User: What surface does this minibinder cover on its target, an ester cyclase from Roseobacteraceae?

Target: MAQKRDIAQEFLDRVWRHEDVSAIYEMFSGAASIQGLEEVDQIGPDEFRAFHRMMTAQFSDIRHTILLAVEDGPWLAILCDITAVYRKDGTKVATRSQIMMRHDGDKIVEAHNQLSLIPIFEAIGRLPPRTLDLCLLGTKLEVQRKL

Starting binder: SDWVIVLSDSGGDVKPFYYLDELDENVSKEDRKEFARILYNHYKKTGSGSENFLEFLKDIINS

This is the structural model for those sequences.
């Protein structure tokens, strides 16, 4: 029997490193939900695929290194380092993710993802450097129409 | 795009922070619209989106 950590690494490699969209539908149940992604309250495999398309269109060579894995009953919790390459100019980016996944047999039926995207967008200039620090200092950012 | 992110300081002055005119050319219009619909539906349902942000998302959806 493969360990849950090895199965998780295979899923991450198939979905992100190899950009295999079928792995999303193969490994999640049709009713699976993912929470904590872009503050979307509840998403299924189709919404995750939409997020996946946005990310893989902009980044290549997306790799996950599992640093810690903890099992408790049907749950696997992992801490991952993530690296990727910005397709536009080759900038190398890095971030970290925490994912809790509840299994029912060999399918994932629930997931909670904490993914740190702000450092990536700062690194590629989509956000000015230190945007998070500016916000922690109380600076307000707003979307407005141009005058 | 008619949209900009602005930065306000403690004195209430507003200045441009980041212009939203540029789209990463690798992001297709169809994928952008699809993701914008997901965000719009979420923020509309939860009431957590600002009026300007919801309008921005609608502009993308209808583009």
């Amino acid at each position: 029997m493969a360990q849950k950590r090895d199965i998780a690494q295979e899923f991450l490699d198939r979905v992100w490193r190899h950009e295999d969209v079928s792995a999303i539908y193969e490994m999640f149940s049709g009713a699976a939900s993912i929470q904590g992604l872009e503050e979307v309250d509840q998403i299924g495999p189709d919404e995750f695929r939409a997020f996946h398309r946005m990310m893989t269109a902009q980044f290549s060579d997306i790799r996950h290194t599992i640093l810690l894995a903890v099992e408790d009953g049907p749950w696997l919790a992992i801490l991952c380092d993530i690296t990727a390459v910005y397709r536009k100019d080759g900038t190398k980016v890095a971030t970290r993710s925490q994912i809790m996944m509840r299994h029912d047999g060999d399918k994932i039926v629930e997931a909670h993802n904490q993914l740190s995207l702000i450092p990536i967008f700062e690194a590629i200039g989509r956000l000015p450097p230190r945007t998070l620090d500016l916000c922690l200092l109380g600076t307000k950012l707003e979307v407005q129409r141009k005058l | 795009s008619d949209w900009v992110i602005v930065l306000s300081d403690s004195g209430g002055d507003v200045k441009p922070f980041y212009y939203l005119d540029e789209l990463d050319e690798n992001v297709s219009k169809e994928d952008r619209k699809e993701f914008a619909r997901i965000l719009y539906n979420h923020y509309k349902k939860t009431g957590s989106g600002s009026e300007n942000f919801l309008e921005f998302l609608k502009d993308i959806i209808n583009s």

Reply: The binder's first strand pairs with the target's Lys140 to Lys146 stretch, its second strand meets the loop around Arg126, and its second helix lies against the target helix bearing Ala50 and Met54. Every structure and outcome here is a computed prediction, not a laboratory measurement.

User: How does p.Asn26Gln/p.Glu34Gly/p.Phe35Met/p.Glu55Gln fare? Binder Asn26 grazes target Ala57, Glu34 and Phe35 share Ala50, Phe35 also covers Phe51 and Met54, and Glu55 pairs with Arg145.

Reply: Predicted binding is weaker, with no reliable pose, so the start remains the incumbent. Lost aromatic packing, a lost charge or a helix-loosening glycine could each contribute.

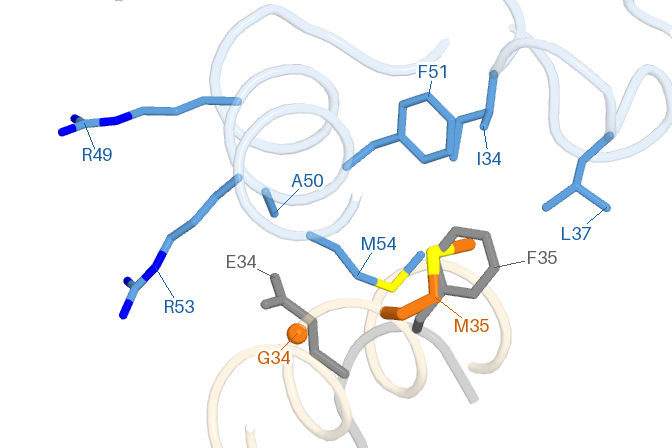
Binder p.Phe35Met/p.Glu34Gly near target Ala50, Phe51 and Met54, with old side chains gray, new ones orange and target residues blue. These views use one predicted model apiece and draw its polar contacts as dashes; only those that persist from model to model count as bonds in the text.

User: And p.Ile5His/p.Ser8Val/p.Tyr18Phe/p.Tyr19Asp? In the binder's strands, Ile5 skims target Val143, Ser8 bonds to Lys140's backbone, Tyr18 hydrogen-bonds to the backbone of Gly125 and Arg126, and Tyr19 touches Lys146.

Reply: The modelled interface improves, making this the incumbent. His5 rests on target Val143, Val8 adds Glu142, Phe18 stays against Arg126, and Asp19 forms a salt bridge with Lys146. These gains apparently outweigh the lost bonds from binder Tyr18 and Asp24.

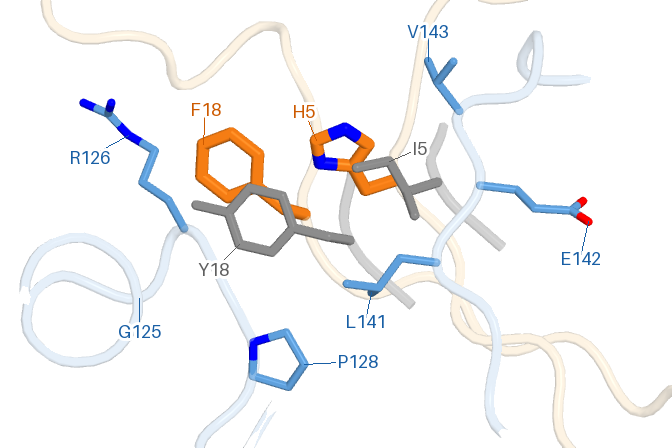
Binder p.Tyr18Phe/p.Ile5His beside target Arg126 and Val143.

User: What about p.Asp2Gly/p.Asn26Glu? Binder Asp2 pairs with target Arg145 and bonds to Lys146's backbone; Asn26, in the first helix, only brushes Ala57 and Arg87.

Reply: This is predicted to boost binding greatly and becomes the incumbent. Gly2 keeps only the backbone bond. Glu26 hydrogen-bonds to target Tyr86, lies against Lys88 and forms a salt bridge with Arg126. An acid reaching this basic patch is the likelier cause, though neither change appears alone.

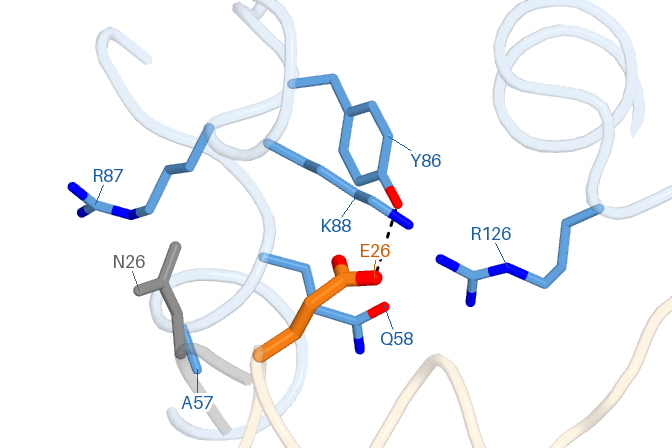
Binder p.Asn26Glu among target Tyr86, Lys88 and Arg126.

User: Next is p.Asp31Glu/p.Glu55Lys. These binder helix residues form salt bridges with target Arg53 and Arg145, respectively.

Reply: The candidate is expected to be a much weaker binder and has no dependable pose. Lys55 puts a positive charge where an acid met arginine, so repulsion is plausible.

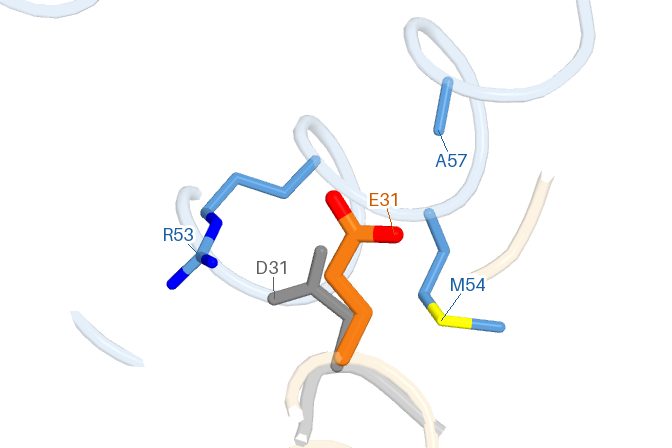
Binder p.Asp31Glu near target Arg53 and Met54.

User: Consider p.Val8Thr/p.Phe18Leu/p.Asp19Gly, where the binder touches target Glu142, Arg126 and Lys146 in turn.

Reply: The modelled interface deteriorates sharply, leaving the placement uncertain. A ring and a salt bridge go together, and glycine may loosen the second strand.

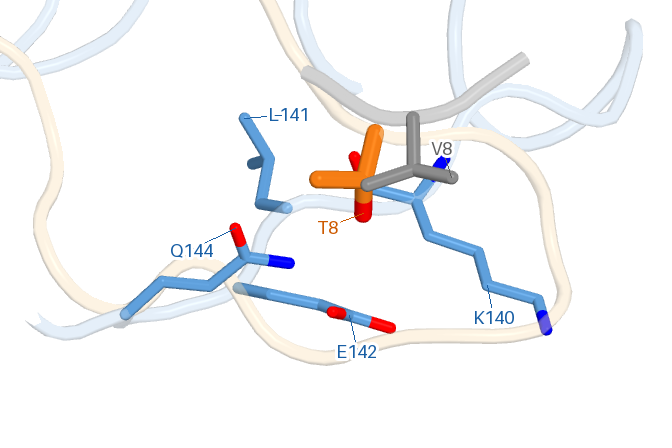
Binder p.Val8Thr, overlaid on the earlier pose, by target Lys140 and Glu142.

User: What happens with p.Ser10Ala/p.Ile38Asp/p.Asp59His? Binder Ser10 grazes target Gly138, Ile38 rests on Glu47, and Asp59 pairs with Arg145.

Reply: Predicted binding is far weaker. None of the new residues holds a steady contact. Asp38 may be repelled by target Glu47, while His59 gives up the salt bridge.

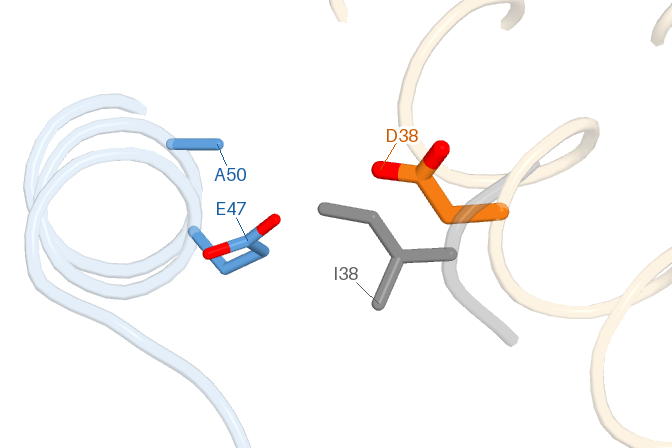
Binder p.Ile38Asp near target Glu47 and Ala50.

User: And p.Phe17Lys/p.Glu26Asp? Binder Phe17 covers target Arg126, Leu127 and Pro128, while Glu26 engages Tyr86, Lys88 and Arg126.

Reply: These are expected to reduce affinity substantially, and no clear pose emerges. Lysine brings positive charge toward arginine, and aspartate may be too short to span glutamate's partners.

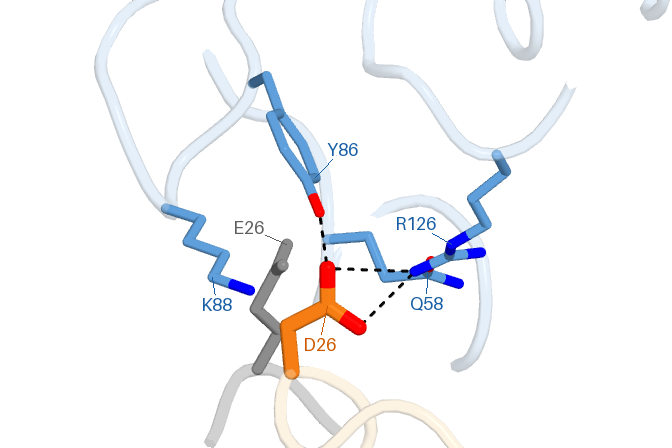
Binder p.Glu26Asp by target Tyr86, Lys88 and Arg126.

User: How about p.Trp3Tyr/p.Phe18Tyr/p.Glu34Met? Binder Trp3 lies along target Val143 to Arg145, Phe18 meets Arg126, and Glu34 pairs with Arg49.

Reply: The combination is predicted to diminish binding markedly, without a trustworthy pose. Tyr18 is compatible with the starting complex, so the smaller ring at 3 and the lost acid at 34 are likelier suspects.

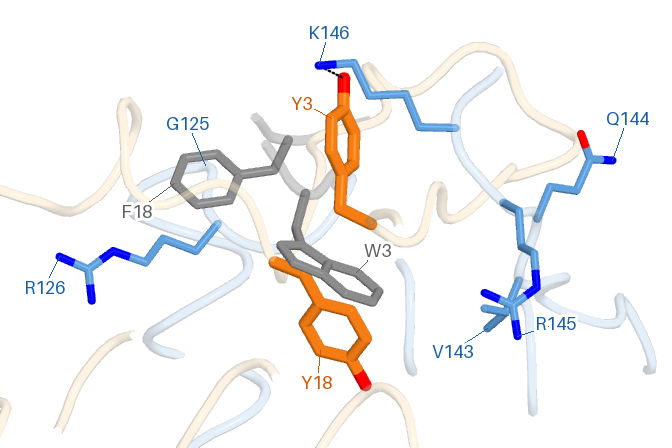
Binder p.Trp3Tyr/p.Phe18Tyr beside target Arg145 and Arg126.

User: Take p.Val6Phe/p.Phe17Ile/p.Asp21Glu/p.Glu34Gln. Binder Val6 touches target Glu142 and Gln144, Phe17 covers the Arg126 loop, and the acids pair with Lys146 and Arg49.

Reply: Predicted binding is much weaker and the docking is unresolved. Phe6 might crowd the paired strands, and isoleucine lacks Phe17's flat face.

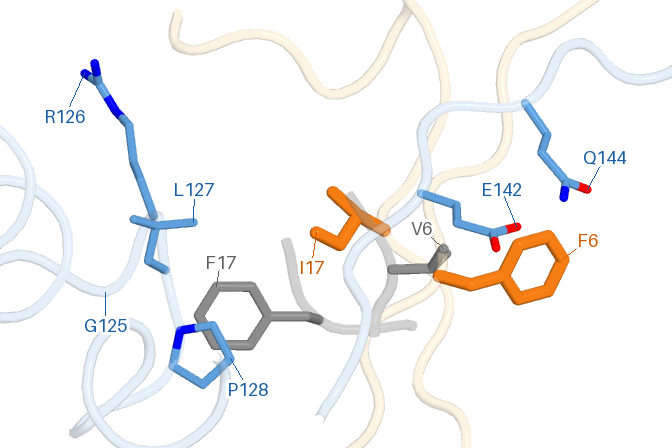
Binder p.Val6Phe/p.Phe17Ile near target Glu142, Gln144 and Pro128.

User: What of p.Val4Ile/p.Leu23His/p.Glu26Gln/p.Glu34Gln? Binder Val4 touches target Lys146, Leu23 meets Gln58, and the glutamates pair with Arg126 and Arg49.

Reply: Here the modelled interface deteriorates severely, with no settled pose. Glutamine has glutamate's length but no charge, so two forfeited salt bridges may explain it.

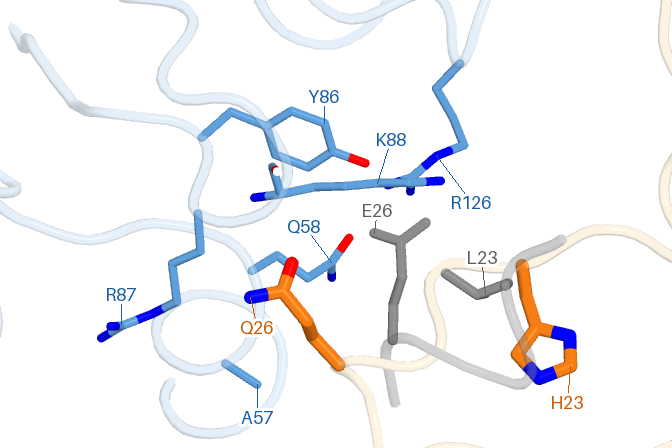
Binder p.Glu26Gln/p.Leu23His near target Gln58, Tyr86 and Arg126.

User: And p.Leu7Phe/p.Asp19Glu/p.Glu26Asp/p.Glu34Asp? Binder Leu7 nestles against target Pro128, Thr139 and Leu141; the acids pair with Lys146, Arg126 and Arg49.

Reply: A far weaker binder is expected, again without a credible pose. Every charge is preserved, which suggests that reach matters, or that Phe7 is too bulky.

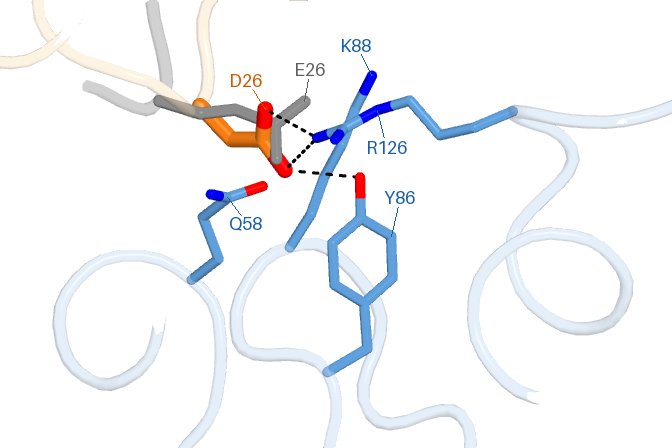
Binder p.Glu26Asp with target Gln58, Tyr86 and Arg126.

User: How does p.Phe17Leu/p.Glu34Asn do? These binder positions contact the target's Arg126 loop and its Arg49 and Ala50, respectively.

Reply: The pair is expected to reduce affinity greatly, and its placement is unreliable. Leucine may not cover the loop as a ring does, but asparagine also removes a charge and suits helices poorly.

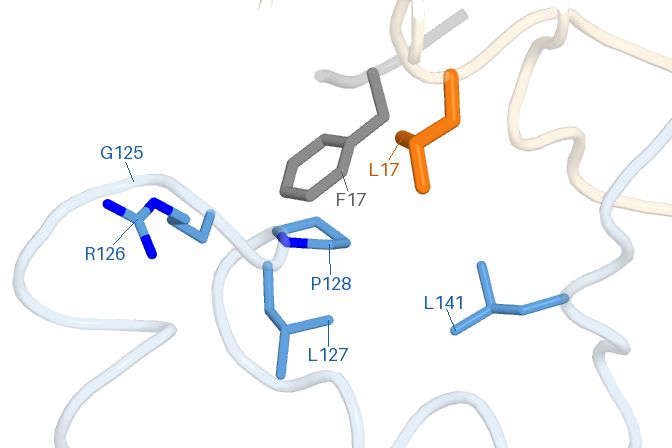
Binder p.Phe17Leu against target Arg126, Leu127 and Pro128.

User: Then p.Trp3Met/p.Phe17Ile/p.Phe18Asp/p.Leu23Tyr? Binder Trp3 lines the target strand, both phenylalanines touch Arg126, and Leu23 meets Gln58.

Reply: Predicted binding is far weaker, with no convincing pose. Removing three aromatic side chains from the binder's strands probably strips away too much packing.

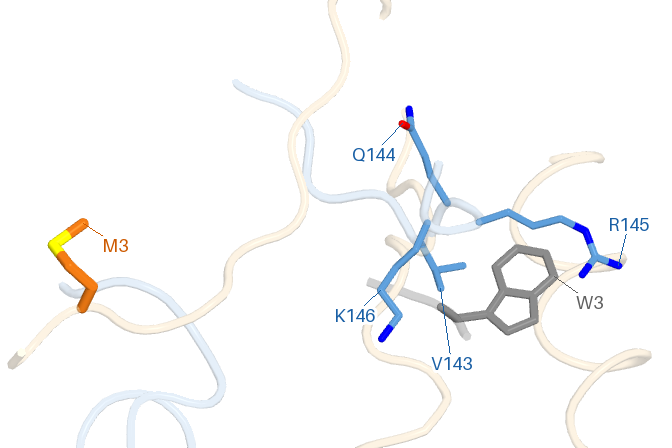
Binder p.Trp3Met, overlaid on the earlier pose, along target Val143 to Lys146.

User: What about p.Asp21Gln/p.Ile38Lys/p.Glu55Trp? Binder Asp21 pairs with target Lys146, Ile38 rests on Glu47, and Glu55 pairs with Arg145.

Reply: This is predicted to diminish binding heavily, and the pose is doubtful. Two acids facing basic residues disappear, and any attraction between Lys38 and target Glu47 apparently cannot compensate.

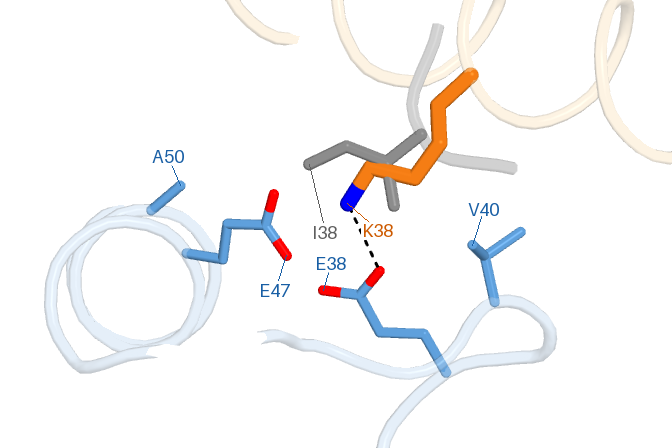
Binder p.Ile38Lys near target Glu38 and Glu47.

User: And p.Glu30Asp/p.His42Arg/p.Phe56Tyr? Binder Glu30 has no stable partner, His42 in the second helix touches target Val40 and Asp41, and Phe56 meets Val143.

Reply: The modelled interface improves, giving a new incumbent. Arg42 forms a salt bridge with target Glu38, plausibly because its long, positive side chain suits this acidic patch. Tyr56 stays on target Val143, binder Asn52 regains a hydrogen bond to that residue's backbone, and Asp30 remains unengaged.

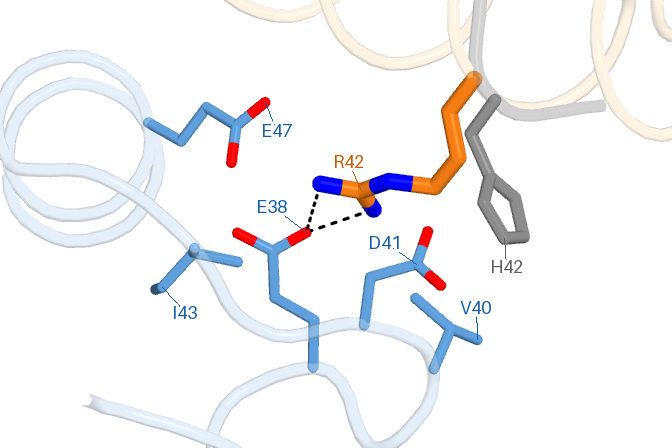
Binder p.His42Arg among target Glu38, Asp41 and Glu47.

User: How does p.Gly11Asp/p.Leu23Ile/p.Asp31Ala/p.Gly49Ala fare? The binder's loop glycines lack steady partners, Leu23 now only skims target Met54, Gln58 and Arg126, and Asp31 pairs with Arg53.

Reply: These are expected to enhance affinity and are carried forward. Ala31 touches target Arg53 without the salt bridge, Ile23 makes only glancing contact, and Asp11 and Ala49 have no steady partners. The contacts do not explain the gain; stiffer loops or alanine's helix preference might.

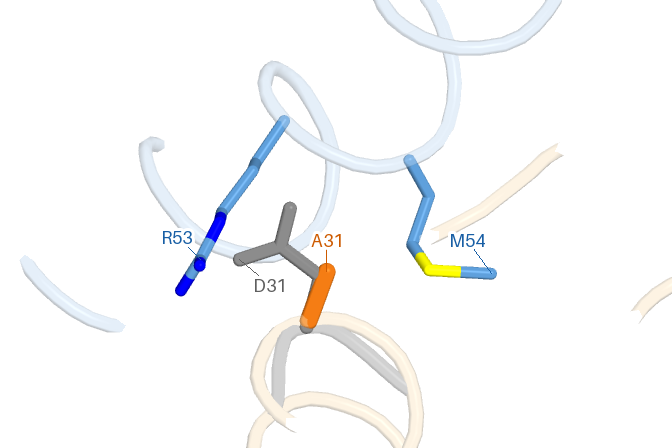
Binder p.Asp31Ala beside target Arg53 and Met54.

User: Which design is best overall, and what does this target want?

Reply: That last candidate, with a confidently modelled interface and predicted binding far stronger than the start's: SGWVHVLVDSDGDVKPFFDLDEIDEEVSKDARKEFARILYNRYKKTGSASENFLEYLKDIINS

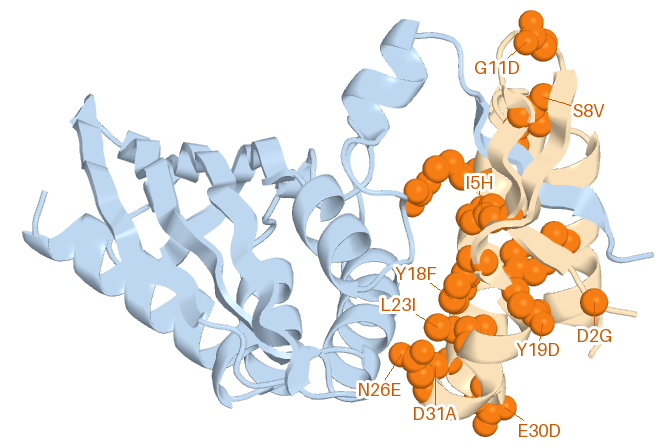
The final complex, target pale blue and binder pale orange, with side chains that differ from the start as orange spheres.

The predictions favor a binder strand whose residues 2, 4, 6 and 8 pair through their backbones with target Lys146 to Lys140. They favor aromatic rings at binder 3, 17, 18, 35 and 56, covering that target strand, the Arg126 loop and the Ala50 helix, with aliphatic side chains at 7 and 38.

Charges should complement the target: binder Glu26 for Tyr86 and Arg126, aspartates at 19 and 21 for Lys146, Glu34 for Arg49 or Arg53, Asp59 for Arg145, and Arg42 for Glu38 and Glu47. The salt bridges from binder 2 and 31 appear dispensable.

The predictions argue against shortening or neutralizing binder Glu26 or Glu34, replacing Phe17's ring, charging position 38, or removing the acid at 55, although Glu55 has no steady contact in the final complex. Because changes always come in groups, each preference remains an inference.